The site on this Drosophila acylphosphatase-like domain-containing protein posed a problem of mixed chemistry. Exposed backbone, glutamines and charged groups lay among hydrophobic side chains, so a binder had to cover greasy surface without depriving polar groups of partners. All structures and changes in binding described here were computed, not measured.

Target sequence: MSLRYELSEPIAVYRVSYKLFLPDVKALMPRAAQKANELNVRGYMTYTQCGYAVSGELEGTQEKLEQMMSWLQQETPKGSELPQFGQYQLQLKPGYDDFFCC

Starting nanobody: QVQLVESGGGLVQAGGSLRLSCAASGYISSISTMGWYRQAPGKERELVAGININVGLKYYADSVKGRFTISRDNAKNTVYLQMNSLKPEDTAVYYCAAPDQFDFDRRYWGQGTQVTVSS

Computed backbone of the complex, before any changes:
């Protein structure tokens, strides 16, 4: 049995891919960046499909990712396309130091 | 390759309940979100409810919120739609669908199951 410090036990950092469909992606991006900063969620959001979709990656603790994904889902219009979130992918170390939109 | 198989449809009186099931098989590691769409005759297919299999994050269309409940059984790779307080306007063919998590433009569909709500 290995002895481990309680050295800020590496809080498990996960990454999730996503794609969302909405009519005004440019209005979402600054709000998403603000929400990600509030939650300490990192990653990116990029514009796809002629302004009708965004996709990207989210990185953070499982709890914060759940909050970010829930927020993103609430911000998408209802009734046309299922918001898409990938599986959690455990990271050995963080791959992002910010949340950026491009 | 993923196969989705729906079951549980049928004829029910208004106010009644039905429970739909969607069982996934095959390369199920390629799916992470599953949902239900429905299409009534002469109408466009519409999203009804969805669930992220890993997190359990759920989505409901406004027309079914409070009456329908989506849930999952990860051990059986199955998603359920509990439909309560059914109305004639819920009559449709219900389809299970799951996007491929590695190619979000690819989506797997079930064959559909008929739900008919009589007044």
């Amino acid at each position: 049995m290995s002895l481990r410090y309680e050295l800020s036990e590496p809080i498990a950092v996960y990454r999730v891919s996503y794609k969302l469909f909405l009519p005004d992606v440019k209005a979402l991006m600054p709000r998403a960046a603000q929400k990600a900063n509030e939650l300490n969620v990192r990653g990116y959001m990029t514009y796809t499909q002629c302004g009708y979709a965004v996709s990207g990656e989210l990185e953070g603790t499982q709890e914060k990712l759940e909050q970010m994904m829930s927020w993103l889902q609430q911000e998408t219009p209802k009734g046309s396309e299922l918001p898409q979130f990938g599986q959690y992918q455990l990271q050995l170390k963080p791959g992002y130091d910010d949340f950026f939109c491009c | 390759q993923v196969q989705l198989v729906e079951s549980g449809g049928g004829l029910v009186q208004a106010g009644g309940s039905l429970r739909l099931s969607c069982a996934a098989s095959g390369y199920i590691s390629s799916i992470s979100t599953m949902g239900w769409y429905r299409q009534a005759p002469g109408k466009e297919r519409e999203l009804v409810a969805g669930i992220n299999i890993n997190v359990g994050l759920k989505y409901y269309a406004d027309s079914v919120k409070g009456r329908f409940t989506i849930s999952r059984d990860n051990a059986k790779n199955t998603v359920y739609l509990q439909m309560n307080s059914l109305k004639p306007e819920d009559t449709a063919v219900y389809y299970c669908a799951a996007p491929d998590q590695f190619d979000f433009d690819r989506r797997y569909w079930g064959q559909g199951t008929q739900v008919t709500v009589s007044s």

Numbering is sequential along each chain, not by an antibody scheme. At the start, the binder's CDR1 lay along target Phe85 to Gln87, CDR2 reached the target helix bearing Met69 and Gln73, and CDR3 covered the target strand from Ser17 to Lys19. This nanobody was the first working design, and each variant was built on and compared with the working design of its time.

Changing asparagine 54 to lysine and leucine 57 to alanine was, in summary, a large predicted setback. Binder Asn54 had touched target Gln87 and Tyr88, while Leu57 had rested against target Met69, Ser70, Gln73 and Phe85. The variant could not be placed reliably, so lost hydrophobic cover was only a possible cause.

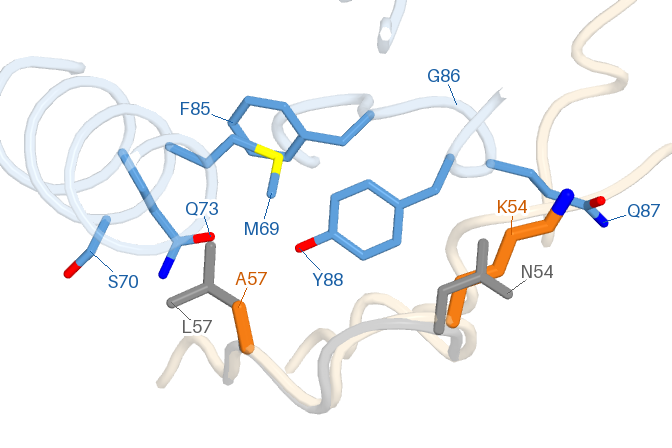
Leucine 57 to alanine and asparagine 54 to lysine, overlaid on the earlier pose, with old side chains gray, new ones orange and target residues, including Met69 and Gln87, blue. Here and below, any dashes link polar atoms that lie close in one sampled model; the text counts only contacts that most of the models share.

Upon editing isoleucine 31 to serine and leucine 57 to glutamine, the complex was predicted to form far less readily. No dependable arrangement emerged. Binder Ile31 had bonded to target Gln87 through its backbone, which serine also offers, so suspicion fell more on a polar amide beside target Met69 and Phe85.

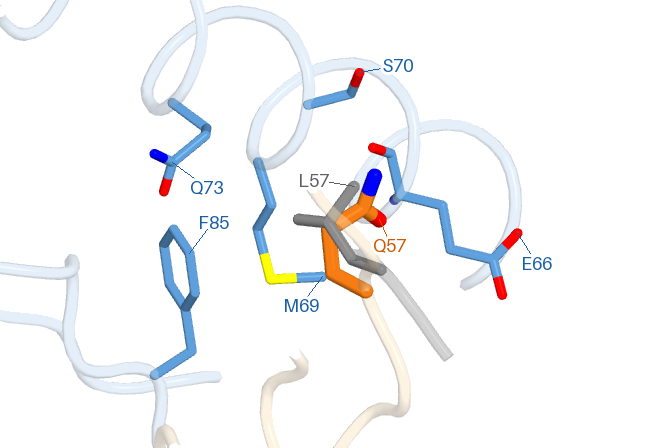
Leucine 57 to glutamine, near target Met69, Gln73 and Phe85.

For the variant with threonine 33 to aspartate and phenylalanine 104 to leucine, predicted affinity fell. Binder Thr33 had met target Leu82 and the Phe85 backbone, and Phe104 had covered target Ser17 to Lys19 and Gln84. The new geometry was uncertain, but burying a charge or losing a flat ring could have been costly.

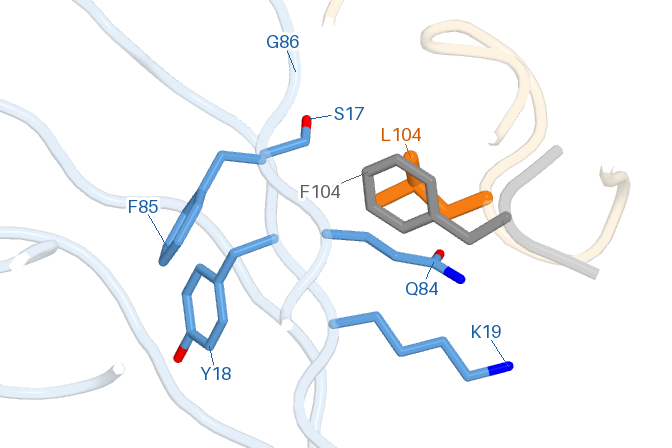
Phenylalanine 104 to leucine, beside target Ser17, Tyr18 and Lys19.

Benchmarked against the working design, proline 99 to histidine with glutamine 101 to serine ranked about equally for predicted binding. Binder His99 added a hydrogen bond to target Gln84, while Ser101 still touched target Gln87 but lacked the bond to its backbone. Gains and losses apparently cancelled, and neither edit was kept.

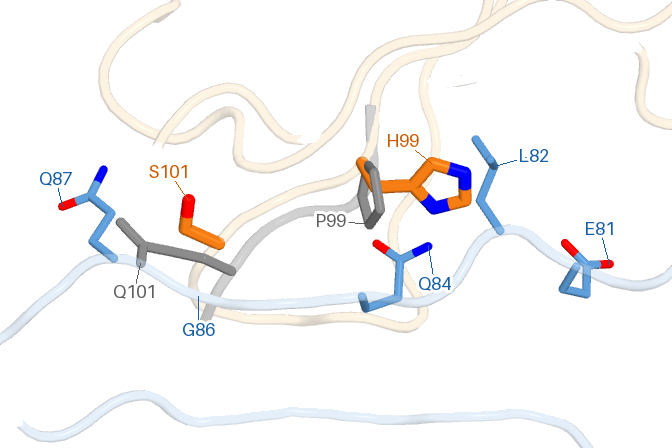
Proline 99 to histidine and glutamine 101 to serine, near target Gln84 and Gln87.

The variant with threonine 33 to serine and proline 99 to valine was modelled as an improved binder. Binder Ser33 traded contacts with target Leu82 and Phe85 for a hydrogen bond to target Gln84, which Val99 touched as proline had. Binder Ser32 also switched to that glutamine, and Asn54 took up the target Phe85 backbone. This rearranged network may have explained the gain, and both edits entered the working design.

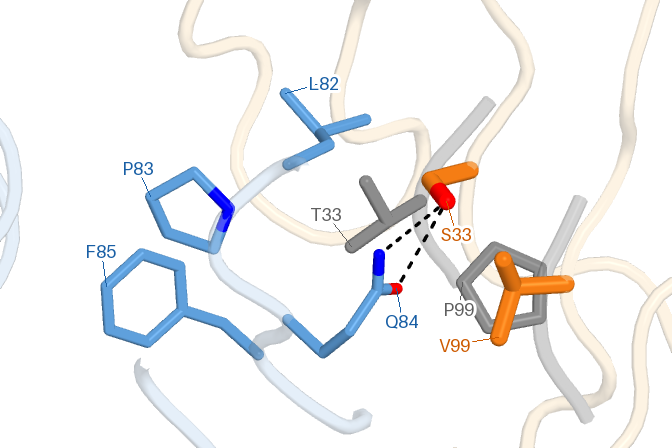
Threonine 33 to serine and proline 99 to valine, along target Leu82 to Phe85.

For glycine 50 to leucine with tyrosine 59 to isoleucine, the computed call was far worse. Binder Gly50 had grazed target Leu82, while Tyr59 had touched target Gln73, Lys78 and Leu82 and bonded to the Gly79 backbone. Without a trustworthy structure, crowding where glycine had left space remained a guess.

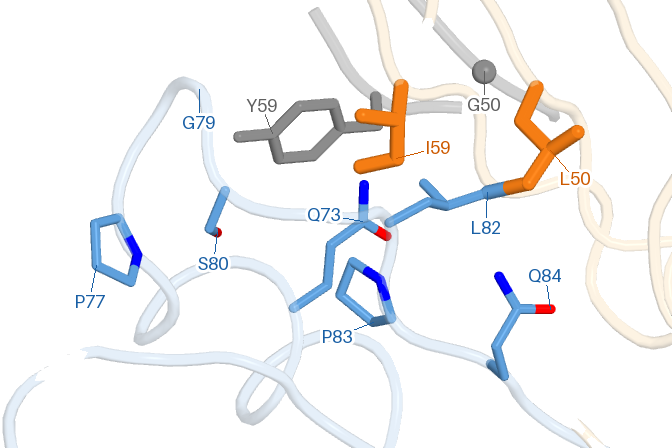
Tyrosine 59 to isoleucine and glycine 50 to leucine, near target Gln73 and Leu82.

Serine 33 to asparagine with asparagine 54 to alanine amounted to a predicted setback. Binder Asn33 reached target Leu82 and the Phe85 backbone, but the bonds from positions 32 and 33 to target Gln84 disappeared. Binder Ala54, with no amide to offer the backbone, touched target Tyr88 instead. The new contacts seemed a poor substitute for the old network.

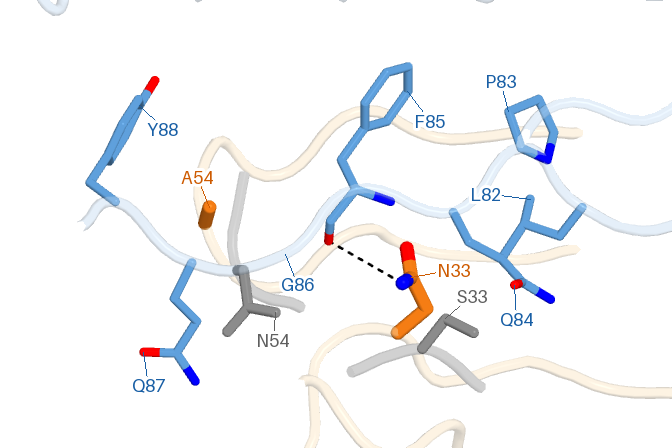
Asparagine 54 to alanine and serine 33 to asparagine, along target Leu82 to Tyr88.

After tyrosine 59 to arginine and aspartate 105 to leucine, the complex was expected to form much less readily. Leucine could not maintain binder Asp105's salt bridge to target Lys19, and Arg59 may have brought a like charge near target Lys78. No reliable placement was available to check either idea.

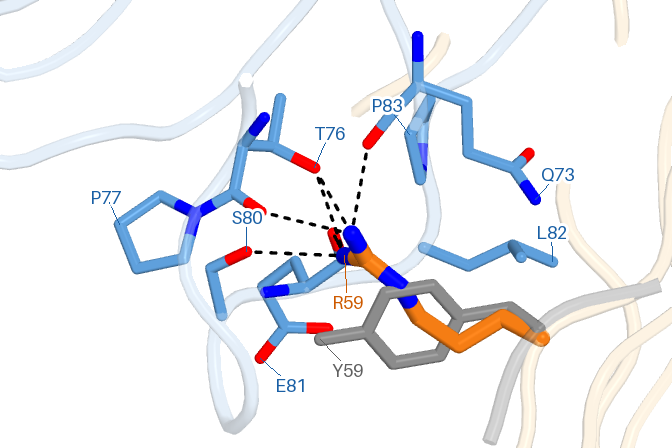
Tyrosine 59 to arginine, near target Gln73, Glu81 and Leu82.

With asparagine 52 to methionine and phenylalanine 104 to tyrosine, computed affinity fell. Binder Met52 lay against target Gln73, Pro83 and Phe85 but gave up asparagine's bond to the Pro83 backbone. Binder Tyr104 gained hydrogen bonds to target Ser17 and the Gly86 backbone. Such bonds replace ones made with water, and perhaps repaid too little.

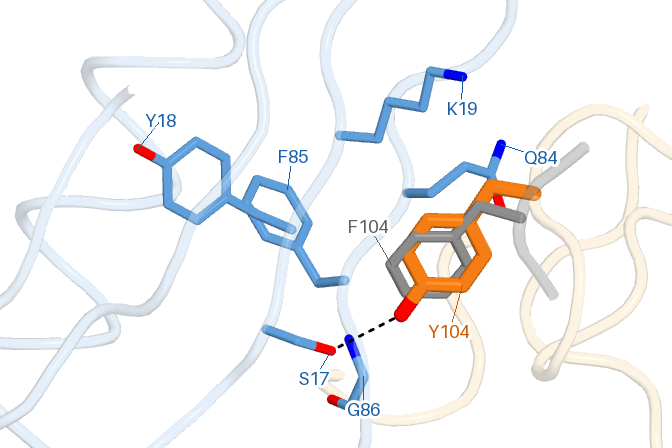
Phenylalanine 104 to tyrosine, beside target Ser17, Lys19 and Gly86.

Compared with the working design, tyrosine 59 to asparagine with phenylalanine 104 to tryptophan ranked higher for predicted binding. Binder Asn59 stayed against target Gln73 and Leu82 while releasing Lys78 and Gly79. Binder Trp104 covered the same residues as phenylalanine, target Ser17 to Lys19 and Gln84 to Gly86. Its broader ring may have fitted them more fully, though neither edit was tested alone. Both were carried forward.

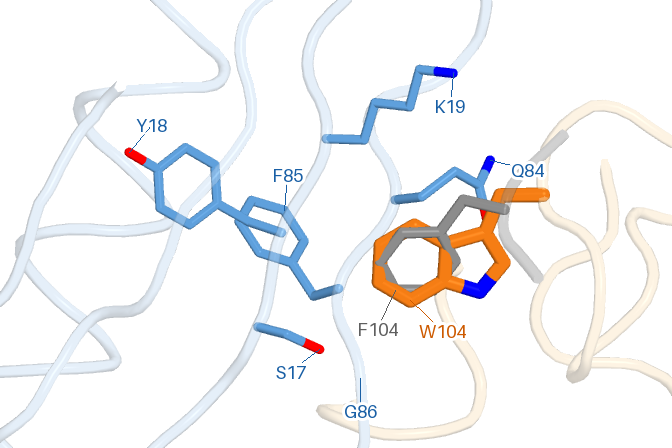
Phenylalanine 104 to tryptophan, with target Ser17 to Lys19 and Gln84 to Gly86.

The variant with glycine 50 to glutamate and leucine 57 to valine behaved in prediction as a severely compromised binder. Its position on the target was unresolved. Binder Glu50 would have introduced bulk and charge near target Leu82, and Val57 may have fallen short of target Met69 and Phe85, which leucine had reached.

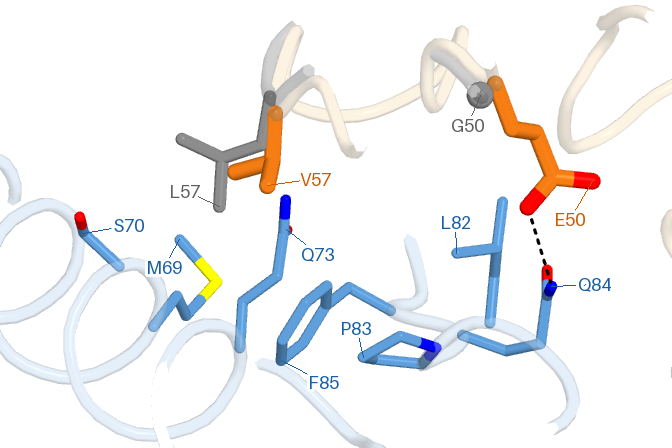
Leucine 57 to valine and glycine 50 to glutamate, near target Met69, Leu82 and Phe85.

On valine 99 to leucine with tryptophan 104 to histidine, the predicted verdict was much worse. Both original binder residues had touched target Gln84. The smaller, more polar histidine probably covered less of the surrounding patch, and leucine may have crowded it, but no convincing complex was obtained.

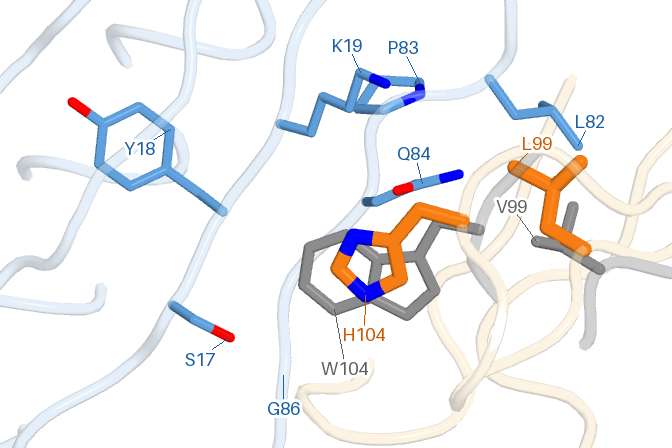
Tryptophan 104 to histidine and valine 99 to leucine, near target Lys19 and Gln84.

Asparagine 52 to isoleucine and lysine 58 to methionine added up to a large computed setback, with no settled binding geometry. Isoleucine had no amide to preserve binder Asn52's bond, by then made to the target Phe85 backbone. Binder Lys58 had held target Gln73 through its own backbone, making that edit a less obvious cause.

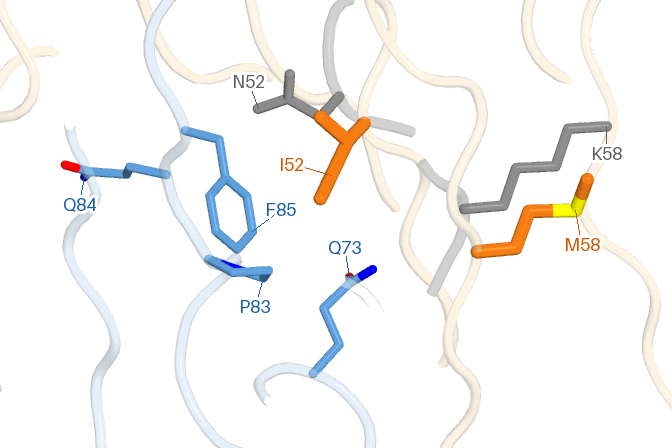
Asparagine 52 to isoleucine and lysine 58 to methionine, near target Gln73 and Phe85.

Upon changing methionine 34 to isoleucine and arginine 107 to lysine, the modelled complex formed more readily. Binder Ile34 only brushed target Leu82, as methionine had, and Lys107 retained the salt bridge to target Glu81. Elsewhere, binder Leu57 regained target Ser70 and binder Asn59 bonded to target Gln73. Contacts at the edited positions did not explain the gain, but both edits joined the working design.

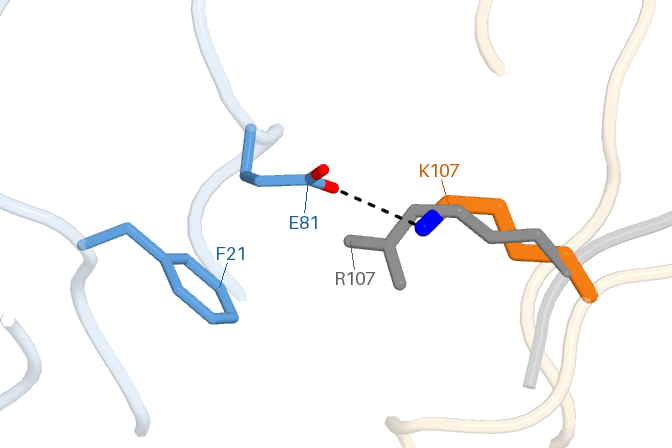
Arginine 107 to lysine, with target Phe21 and Glu81.

For glycine 50 to leucine with isoleucine 51 to phenylalanine, expected affinity fell steeply. Binder Leu50 pressed against target Leu82, while Phe51 made no lasting contact. Binder Ser32 and Ser33 lost their bonds to target Gln84, as did Asn52 to the target Phe85 backbone, suggesting that added bulk had displaced the loops.

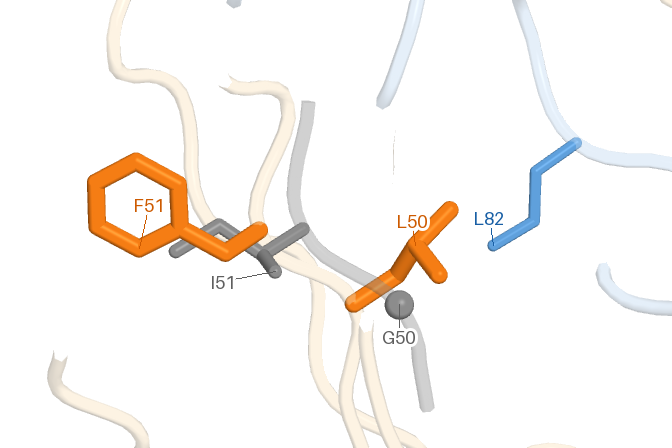
Glycine 50 to leucine and isoleucine 51 to phenylalanine, with target Leu82.

Set against the working design, asparagine 54 to glycine with tryptophan 104 to leucine ranked far lower for computed binding. Binder Gly54 let go of target Phe85 to Gln87, and Leu104 merely skimmed target Lys19 and Gln84. The binder's serine bonds to that glutamine vanished too, so the damage appeared to spread beyond the edits.

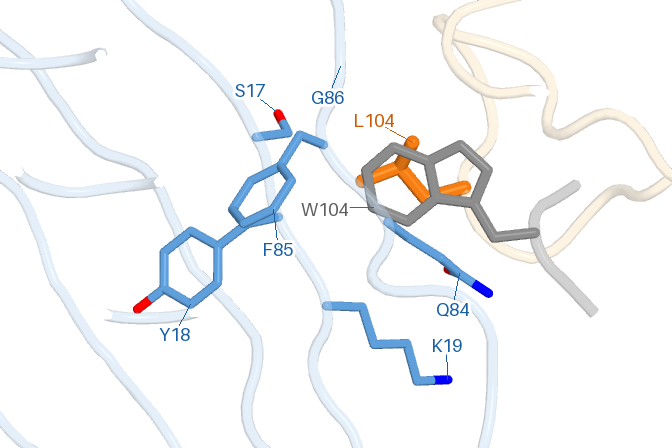
Tryptophan 104 to leucine, beside target Tyr18, Lys19 and Gln84.

The variant with asparagine 52 to leucine and asparagine 54 to histidine was predicted to be a greatly weakened binder. Binder Leu52 touched target Leu82 and Phe85, and His54 remained against target Gly86 and Gln87, but neither kept the asparagines' bonds to the target Phe85 backbone. Packing apparently could not replace them.

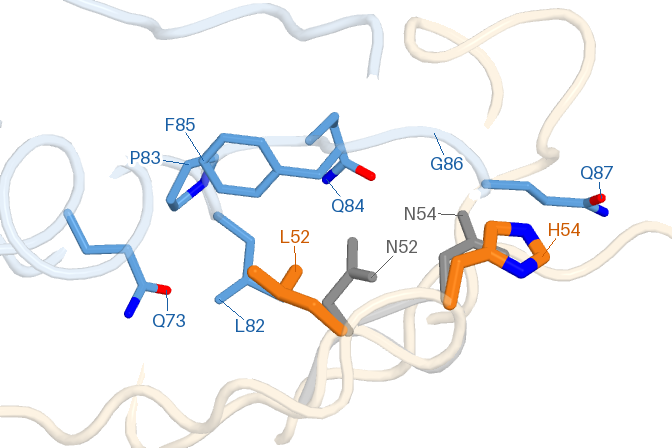
Asparagine 54 to histidine and asparagine 52 to leucine, along target Leu82 to Gln87.

The best design overall carried threonine 33 to serine, methionine 34 to isoleucine, tyrosine 59 to asparagine, proline 99 to valine, phenylalanine 104 to tryptophan and arginine 107 to lysine. It ranked far above the start for predicted binding, and its interface was modelled with confidence.

Final sequence: QVQLVESGGGLVQAGGSLRLSCAASGYISSISSIGWYRQAPGKERELVAGININVGLKNYADSVKGRFTISRDNAKNTVYLQMNSLKPEDTAVYYCAAVDQFDWDRKYWGQGTQVTVSS

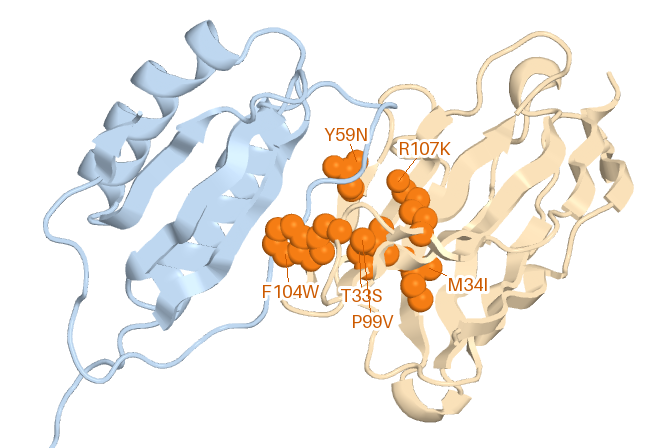
The final complex, with the target pale blue, the binder pale orange and side chains that differ from the start as orange spheres.

The predictions favored small polar side chains along the target's loop: binder Ser32 and Ser33 for target Gln84, and binder Asn52 and Asn54 for the target Phe85 backbone. Around these they favored hydrophobic cover, with binder Val55 and Leu57 over target Met69 and Phe85, Val99 against target Gln84, and the broad Trp104 ring spanning strand and loop. Binder Asn59 paired with target Gln73, while binder Asp105 and Lys107 complemented target Lys19 and Glu81.

They disfavored variants that added bulk at binder Gly50, replaced Asn52 or Asn54, made Leu57 shorter or polar, or shrank the side chain at 104. Because the edits came in pairs, each of these preferences remained an inference about its position.